# Shaping a minibinder against a PrcB family protein

Our starting design is a helical minibinder of 70 residues. It rests mainly its third and fourth helices against the loops of our target, a protease complex subunit PrcB family protein from Acidobacteriota, or possibly one domain of it. All the structures here are computed, and every effect on binding is judged from those models rather than measured.

Here is the target: MTTILAMLLAVAMQAGTPAMRTIAKGDQSTMDDAKQAVARTPAEWQALWRQHDPERRPPAVDFTKEMVIGVFLGSRPTAGWVYEIVSAASEGETLVVRYREIAPPPGGVTAQVLTSYFHLVAVPKTSATVRFEKIQK

And here is the starting design: MPLTKADMELLLDFYDYLMRFPRGERRRAAEEFKAYLRRNGLSHLDGYVDQLYRHPERFARALRKIYRRQ

In silico complex, binder last:
Amino acid sequence: MTTILAMLLAVAMQAGTPAMRTIAKGDQSTMDDAKQAVARTPAEWQALWRQHDPERRPPAVDFTKEMVIGVFLGSRPTAGWVYEIVSAASEGETLVVRYREIAPPPGGVTAQVLTSYFHLVAVPKTSATVRFEKIQK
Amino acid sequence: MPLTKADMELLLDFYDYLMRFPRGERRRAAEEFKAYLRRNGLSHLDGYVDQLYRHPERFARALRKIYRRQ
């Protein structure tokens, strides 16, 4: 029982549920334009982070083991968005990154503040082509 | 309510006005502007004025991007 369960969990993790850890997530990026980004090297990560938050040092990432995936909504006149990466999974020779982008509901309560939603995650390093897929829900 | 183009133009005009003040006088300028907004039925802009006061250059950059998209 225990050995079979451990093998099933390992297969599930390898078969398309890769470890994904949040580096940073929020609504106050300095990235003003919509963007989907991949950073595979320290130099790419530093350049991406500088666009996102030039006043703070980038969090450490070990690019011998990991790479960074980022999604940026761009500047918006309101809060109330749901914006996040929900999965990064191998599908054939492609890493498919699915992210959610849901506008605030009409007539809902929204803060009167400019926002720029973002989500930055680390995933296991891969040379696979990364494809971004926006989901609506 | 989304910001109208007129709202955004007013906020950018205030940014230009605010930048003429020394940093220590900007709070009073922002409070006077909010009083003006209130008198003119524009209190829905108060939160944006507070954000603009805290980070004026960052706010103006972001707002110009939003404005240009419309």
């Amino acid at each position: 029982m225990t050995t079979i369960l451990a093998m099933l969990l390992a297969v599930a993790m390898q078969a398309g549920t890769p470890a994904m850890r949040t580096i940073a997530k929020g609504d106050q990026s300095t990235m003003d334009d919509a963007k989907q980004a991949v950073a595979r090297t320290p130099a790419e990560w530093q350049a991406l982070w500088r666009q996102h938050d030039p006043e703070r040092r980038p969090p450490a990432v070990d690019f011998t083991k990991e790479m960074v995936i980022g999604v940026f909504l761009g500047s918006r006149p309101t809060a109330g968005w749901v914006y996040e990466i929900v999965s990064a999974a191998s599908e054939g020779e492609t890493l498919v990154v699915r992210y959610r982008e849901i506008a605030p509901p009409p007539g809902g309560v929204t803060a009167q503040v400019l926002t720029s939603y973002f989500h930055l995650v680390a995933v296991p390093k891969t040379s696979a082509t990364v494809r971004f897929e926006k989901i609506q829900k | 309510m989304p910001l109208t183009k007129a709202d955004m133009e007013l906020l950018l005009d205030f940014y230009d006005y605010l930048m003429r003040f020394p940093r220590g006088e900007r709070r009073r300028a922002a409070e006077e502007f909010k009083a003006y907004l209130r008198r003119n039925g524009l209190s829905h802009l108060d939160g944006y004025v507070d954000q603009l006061y805290r980070h004026p250059e960052r706010f103006a950059r972001a707002l110009r991007k939003i404005y240009r998209r419309q």

The binder meets three stretches of the target. At the first, the binder's Tyr48, Gln51, Phe59 and Leu63 gather around the target's Leu114, while His44 hydrogen-bonds to the target's Gln112. At the second, the binder's Leu3, Tyr48, Ile66 and Arg69 meet the target's Ser75 to Pro77. At the third, the binder's Arg58 reaches the target's Gln28 and Thr30, and its Arg61 and Lys65 form salt bridges with the target's Asp32 and Asp33. Each step alters the best design so far and is compared with it.

## 1. Position 3

We begin with lysine in place of the binder's Leu3, and the predicted verdict on binding is strongly unfavorable. The leucine sits in the opening loop, against the target's Pro77. With lysine, the model finds no reliable way to seat the binder. A proline ring offers a nonpolar surface and nothing to balance a charge, which may explain the loss. We keep the leucine.

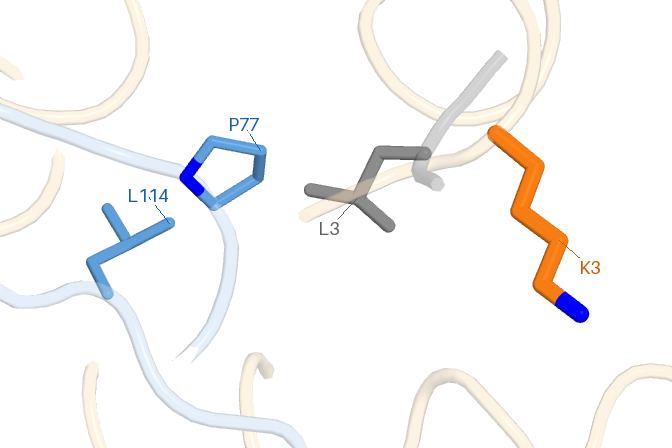
Lysine in place of Leu3, overlaid on the earlier pose near the target's Pro77 and Leu114, with the old side chain gray, the new one orange and target residues blue. Throughout, dashed lines are the polar contacts of just the one model drawn; the discussion ignores those that don't recur across predictions.

## 2. Positions 62 and 69

The variant with threonine in place of Ala62 and histidine in place of Arg69, both in the binder's fourth helix, is predicted to bind more weakly than the best design so far. Where alanine only grazes the target, threonine hydrogen-bonds to its Ser75 and presses against its Arg76 and Leu114. Histidine loses the arginine's hydrogen bonds to the target backbone at Asp32 and Ser75. The binder also shifts, and its Tyr48 trades backbone hydrogen bonds for a different set of contacts. We cannot divide the blame, and neither substitution stays.

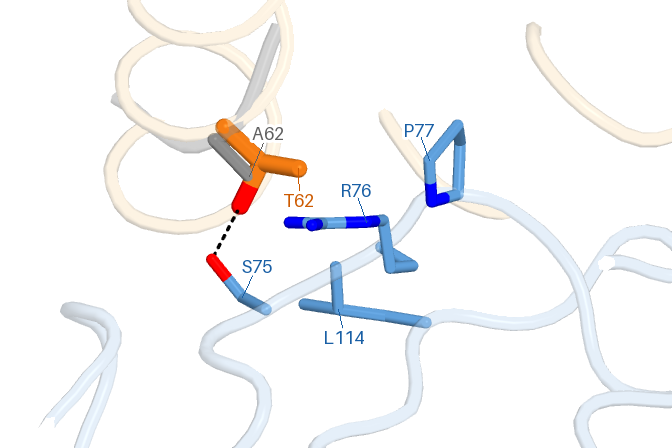
Threonine in place of Ala62 beside the target's Ser75, Arg76, Pro77 and Leu114, with the old binder overlaid on the new pose.

## 3. Position 50

There is reason to expect that asparagine in place of the binder's Asp50 makes binding stronger. Neither side chain keeps a steady contact with the target from this spot in the third helix. Nearby, the binder's Tyr48 exchanges its backbone-to-backbone hydrogen bond with the target's Gln112 for another hydrogen bond to that residue. Removing a negative charge might help against a site with two aspartates, but the contacts offer no clear explanation. We carry Asn50 forward.

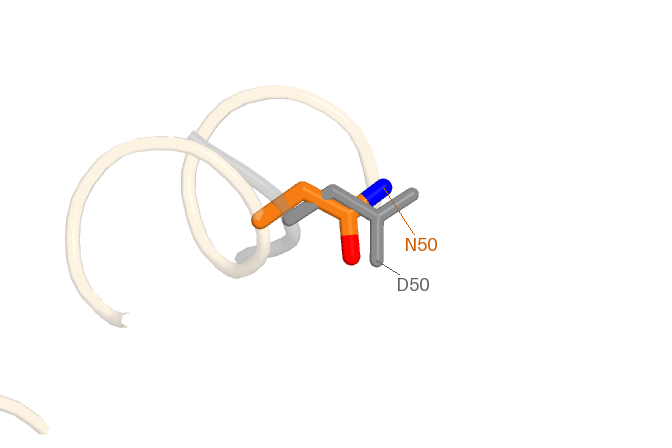
Asparagine in place of Asp50, with no target residue close enough to draw.

## 4. Position 65

Looking at glutamate in place of the binder's Lys65, the computed verdict is strongly unfavorable. From the fourth helix, the lysine lies against the target's Asp32 and forms a salt bridge with its Asp33. Glutamate would bring a negative charge to two carboxylates, and that repulsion is the likely reason the complex no longer takes a dependable shape. Lysine stays.

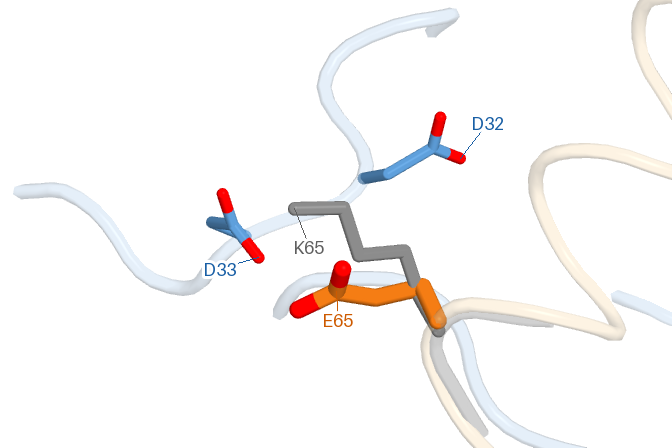
Glutamate in place of Lys65, overlaid on the earlier pose beside the target's Asp32 and Asp33.

## 5. Position 58

With alanine in place of the binder's Arg58, we would predict weaker binding. The arginine hydrogen-bonds to both the side chain and backbone of the target's Gln28 and rests on its Thr30. Alanine holds none of this, and the binder's Tyr48 also loses its hydrogen bond to the target's Gln112. A methyl group seems too short to serve here, so we retain the arginine.

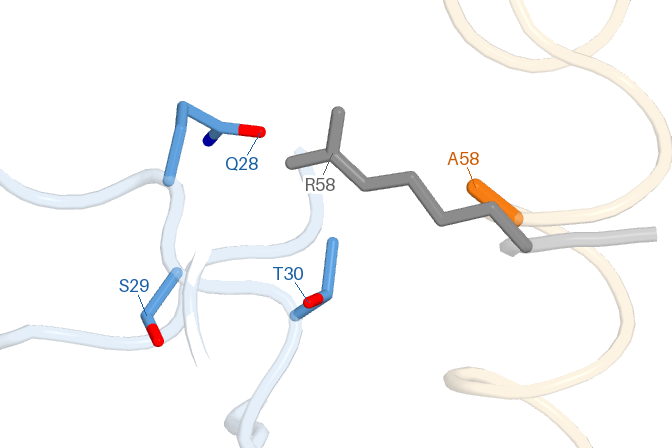
Alanine in place of Arg58, with the target's Gln28, Ser29 and Thr30.

## 6. Positions 51 and 59

There is reason to expect that arginine in place of Gln51, together with isoleucine in place of Phe59, makes binding much weaker. Both original binder residues lie against the target's Leu114, and the glutamine also hydrogen-bonds to its backbone and touches the target's Val113. The variant has no convincing placement. A charge beside this nonpolar patch could be responsible, as could the missing aromatic ring. We drop both substitutions.

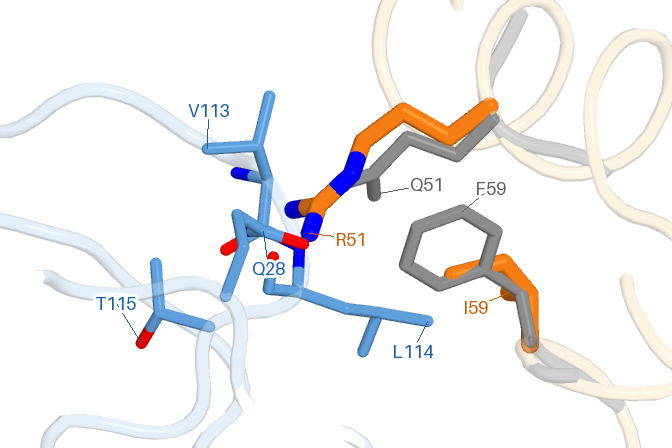
Arginine in place of Gln51 and isoleucine in place of Phe59, overlaid on the earlier pose near the target's Gln28, Val113, Leu114 and Thr115.

## 7. Position 1

For serine in place of the binder's Met1, the predicted verdict is neutral. Methionine only brushes the target's Gln112, and serine only brushes its Pro77. The binder's Pro2 settles against the target's Pro77 and Thr78, while a hydrogen bond to the target's Gln112 is gained by the binder's His44 and lost by its Tyr48. These exchanges seem to cancel, and we do not adopt serine.

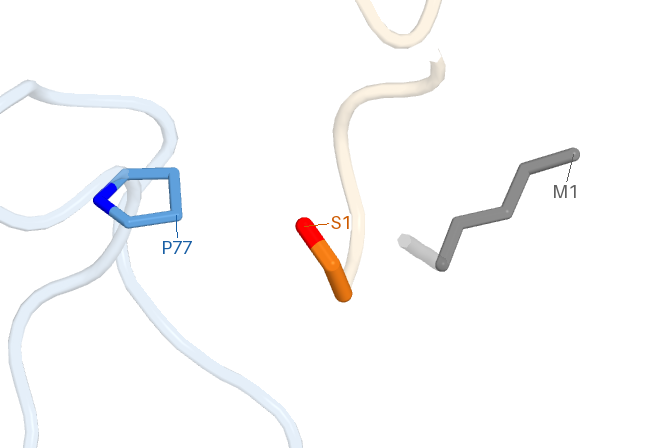
Serine in place of Met1 near the target's Pro77, with the old binder overlaid on the new pose.

## 8. Position 1

The variant with arginine in place of the binder's Met1 is expected to bind far more strongly than the best design so far. A glancing contact with the target's Gln112 becomes a hydrogen bond. Notice that this bond comes from the arginine's backbone, which methionine and serine also have. The long, charged side chain may help position the end of the chain, though one bond hardly explains so large a gain. Arg1 joins Asn50 in the design.

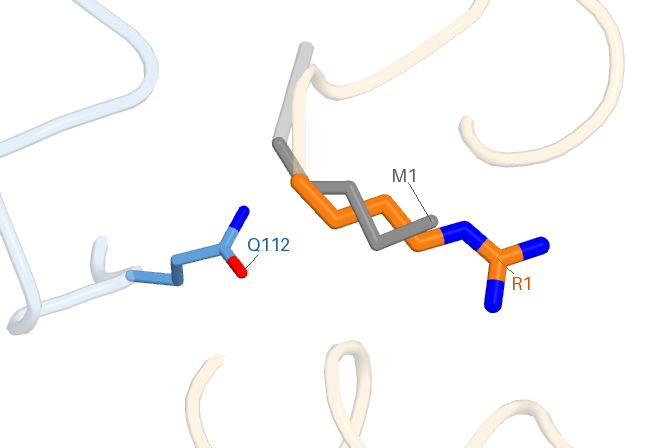
Arginine in place of Met1, with the target's Gln112.

## 9. Position 61

There is reason to expect that leucine in place of the binder's Arg61 makes binding much weaker. By now this arginine has both a salt bridge with the target's Asp32 and a hydrogen bond to the backbone of its Thr30. Leucine can supply neither and just skims the aspartate. The binder's Lys65 lies closer against the target's Asp33, but that apparently cannot replace a charged partner. We keep Arg61.

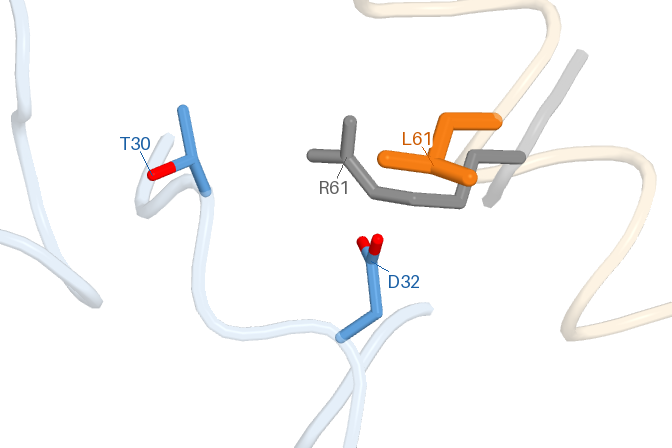
Leucine in place of Arg61, with the target's Thr30 and Asp32.

## 10. Positions 36 and 55

Looking at phenylalanine in place of the binder's Tyr36 and lysine in place of its His55, the modelled verdict is favorable. The first removes a hydroxyl in the second helix, and the second adds positive charge in the loop before the fourth. Neither position holds a lasting target contact before or after, so the contacts leave the gain unexplained. We carry both forward without knowing which matters.

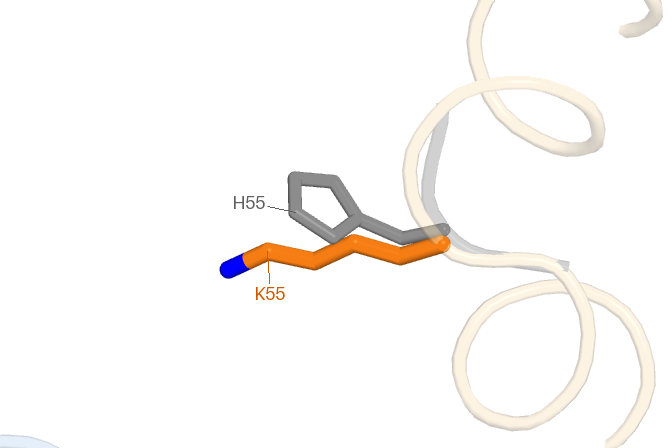
Lysine in place of His55, with no target residue near enough to show.

## 11. Positions 47 and 48

With phenylalanine in place of Gly47 and histidine in place of Tyr48, both in the third helix, the binder is predicted to bind far more weakly. Phenylalanine leans on the target's Val113, which glycine scarcely reaches. Histidine keeps the tyrosine's hydrogen bond to the backbone of the target's Pro77 and its contacts from Gln112 to Leu114. On paper, nothing is lost. The new bulk may crowd the interface, or the smaller ring may cover it less well, but that is inference. We set the pair aside.

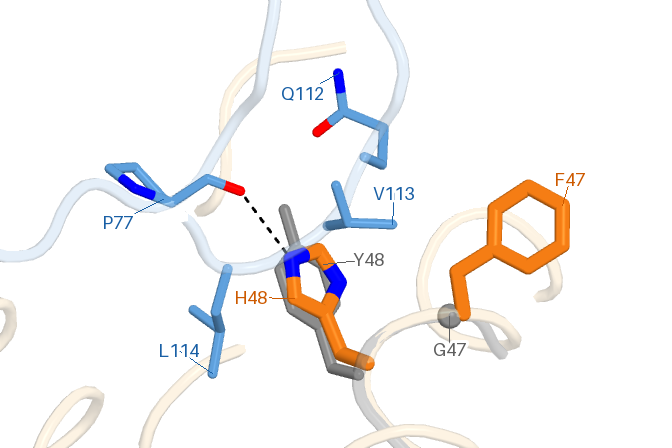
Phenylalanine in place of Gly47 and histidine in place of Tyr48, with the target's Pro77, Gln112, Val113 and Leu114.

## 12. Position 63

There is reason to expect that phenylalanine in place of the binder's Leu63 makes binding weaker. Both side chains reach from the fourth helix to the target's Leu114, so the difference probably lies in shape. A broad, rigid ring may fit poorly among the other binder residues gathered there. Leucine remains.

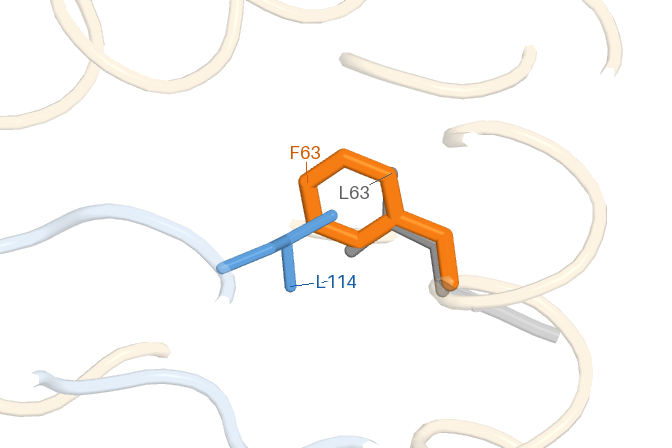
Phenylalanine in place of Leu63, with the target's Leu114.

## 13. Position 59

For tyrosine in place of the binder's Phe59, the computed verdict is neutral. The ring still lies against the target's Leu114, and tyrosine adds a hydrogen bond to the target's Gln28. A hydroxyl must give up water to form such a bond, which may be why it brings no net benefit. We stay with phenylalanine.

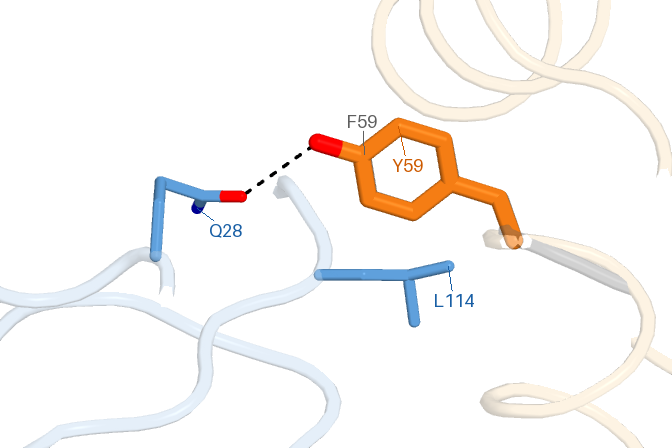
Tyrosine in place of Phe59, with the target's Gln28 and Leu114.

## 14. Position 62

The variant with aspartate in place of the binder's Ala62 is expected to bind much more weakly than the best design so far. Like threonine earlier, aspartate turns a light touch on the target's Ser75 into a hydrogen bond. But the binder's Arg1 loses its bond to the target's Gln112, and its Arg69 loses the one to the backbone of the target's Asp32. The space may be too tight for a larger residue, and a negative charge near that aspartate probably adds to the cost. We keep alanine.

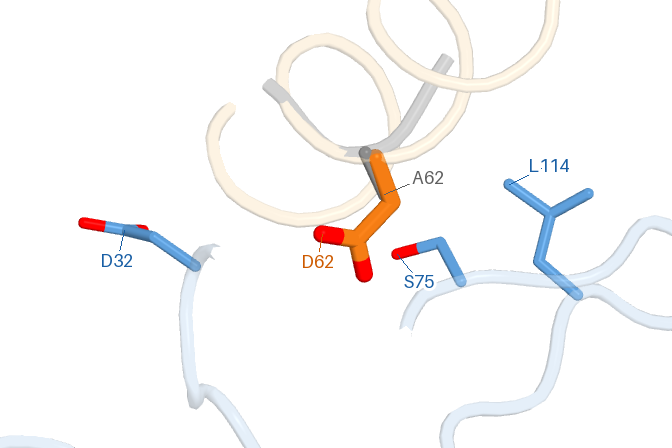
Aspartate in place of Ala62, with the target's Asp32, Ser75 and Leu114.

## 15. Position 69

There is reason to expect that methionine in place of the binder's Arg69 makes binding neither stronger nor weaker. Methionine gives up the hydrogen bonds to the target backbone at Asp32 and Ser75 and makes only faint contact. However, it removes a positive charge from beside the target's Arg76, and the binder's Lys65 nestles against the target's Asp33. Losses and gains may balance. This suggests that losing those bonds does not by itself explain step 2. Arginine stays.

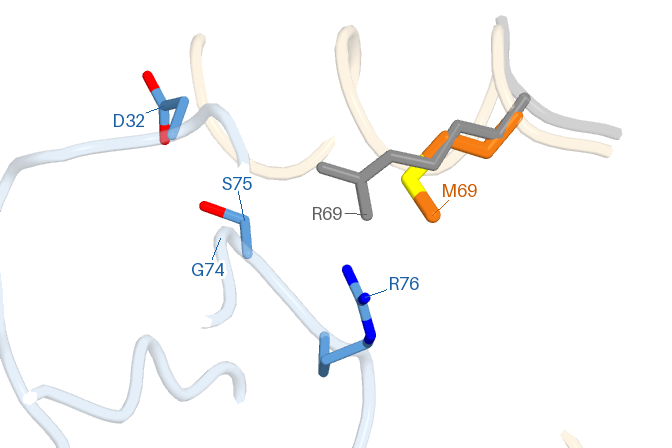
Methionine in place of Arg69, with the target's Asp32, Gly74, Ser75 and Arg76.

## 16. Position 63

Looking at glutamate in place of the binder's Leu63, the predicted verdict is strongly unfavorable. Glutamate still touches the target's Leu114, but a leucine side chain offers nothing to a carboxylate, and shielding that charge from water is probably costly. Taken with the phenylalanine result, this suggests a need for both nonpolar character and the proper size. We retain Leu63.

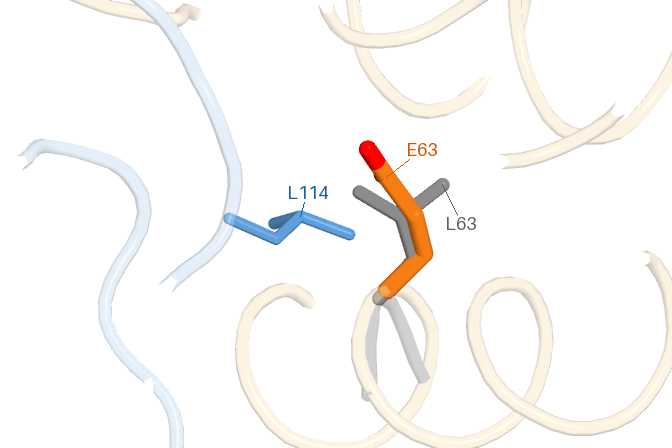
Glutamate in place of Leu63, with the target's Leu114.

## 17. Position 66

With valine in place of the binder's Ile66, we would predict binding on par with the best design so far. Valine is one carbon smaller, yet it lies against the same target residues, Ser75, Arg76 and Pro77. Either branched side chain seems able to cover this loop, and we keep isoleucine.

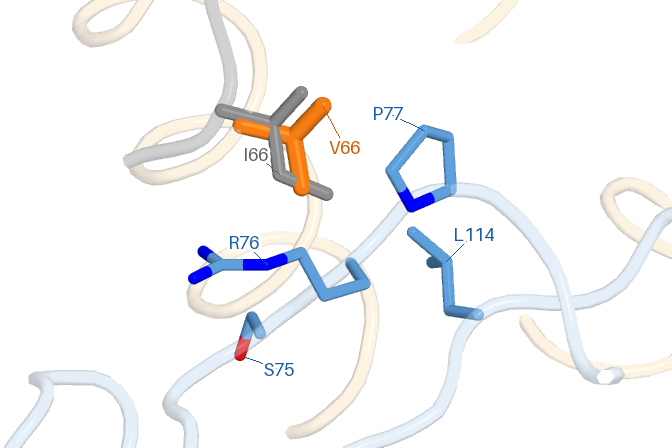
Valine in place of Ile66, with the target's Ser75, Arg76, Pro77 and Leu114.

## 18. Positions 51 and 61

There is reason to expect that methionine in place of the binder's Gln51, with tryptophan in place of its Arg61, makes binding far weaker. The model cannot settle on a trustworthy complex. Methionine lacks the amide for bonding to the backbone of the target's Leu114, and tryptophan cannot form a salt bridge with the target's Asp32. Since replacing Arg61 alone is already costly in step 9, we learn little about the methionine. Neither is kept.

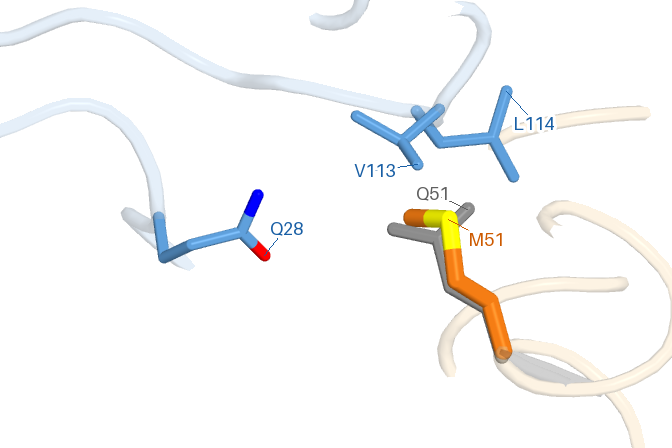
Methionine in place of Gln51, overlaid on the earlier pose near the target's Gln28, Val113 and Leu114.

## What this target wants

The best design overall comes from step 10 and carries Arg1, Phe36, Asn50 and Lys55. It is predicted to bind far more strongly than the starting design, with a confidently modelled interface.

Here is its sequence: RPLTKADMELLLDFYDYLMRFPRGERRRAAEEFKAFLRRNGLSHLDGYVNQLYRKPERFARALRKIYRRQ

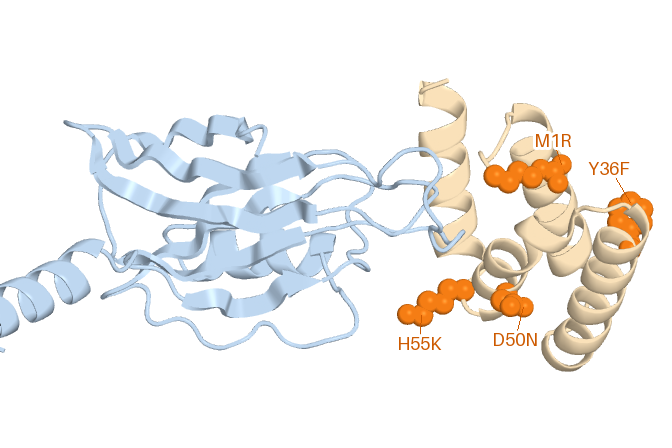
The whole final complex, with the target pale blue, the binder pale orange and the side chains that differ from the start as orange spheres.

The predictions favor positive charge facing the target's Asp32 and Asp33, supplied by the binder's Arg61 and Lys65. Beside them, they favor a long hydrogen-bond donor, the binder's Arg58, which ends up against the target's Thr30 and the backbone of its Ser29.

Around the target's Leu114, they favor a fitted, uncharged cluster, with leucine at binder position 63 and phenylalanine or tyrosine at 59. The binder's Gly47, Tyr48 and Gln51 look worth preserving, though each is changed only as part of a pair. Over the target's Pro77, the models favor nonpolar cover from the binder's Leu3 and from isoleucine or valine at 66. They also favor arginine at binder position 1, beside the target's Gln112, while position 69 accepts arginine or methionine.

The things to avoid, by these predictions, are negative charge at binder positions 62, 63 and 65, lysine at 3, extra bulk at 63, and loss of the arginine at 58 or 61. Position 62 appears best left small, even though larger residues add a hydrogen bond. And positions away from the interface deserve attention, since three of the four retained substitutions make no steady contact with the target.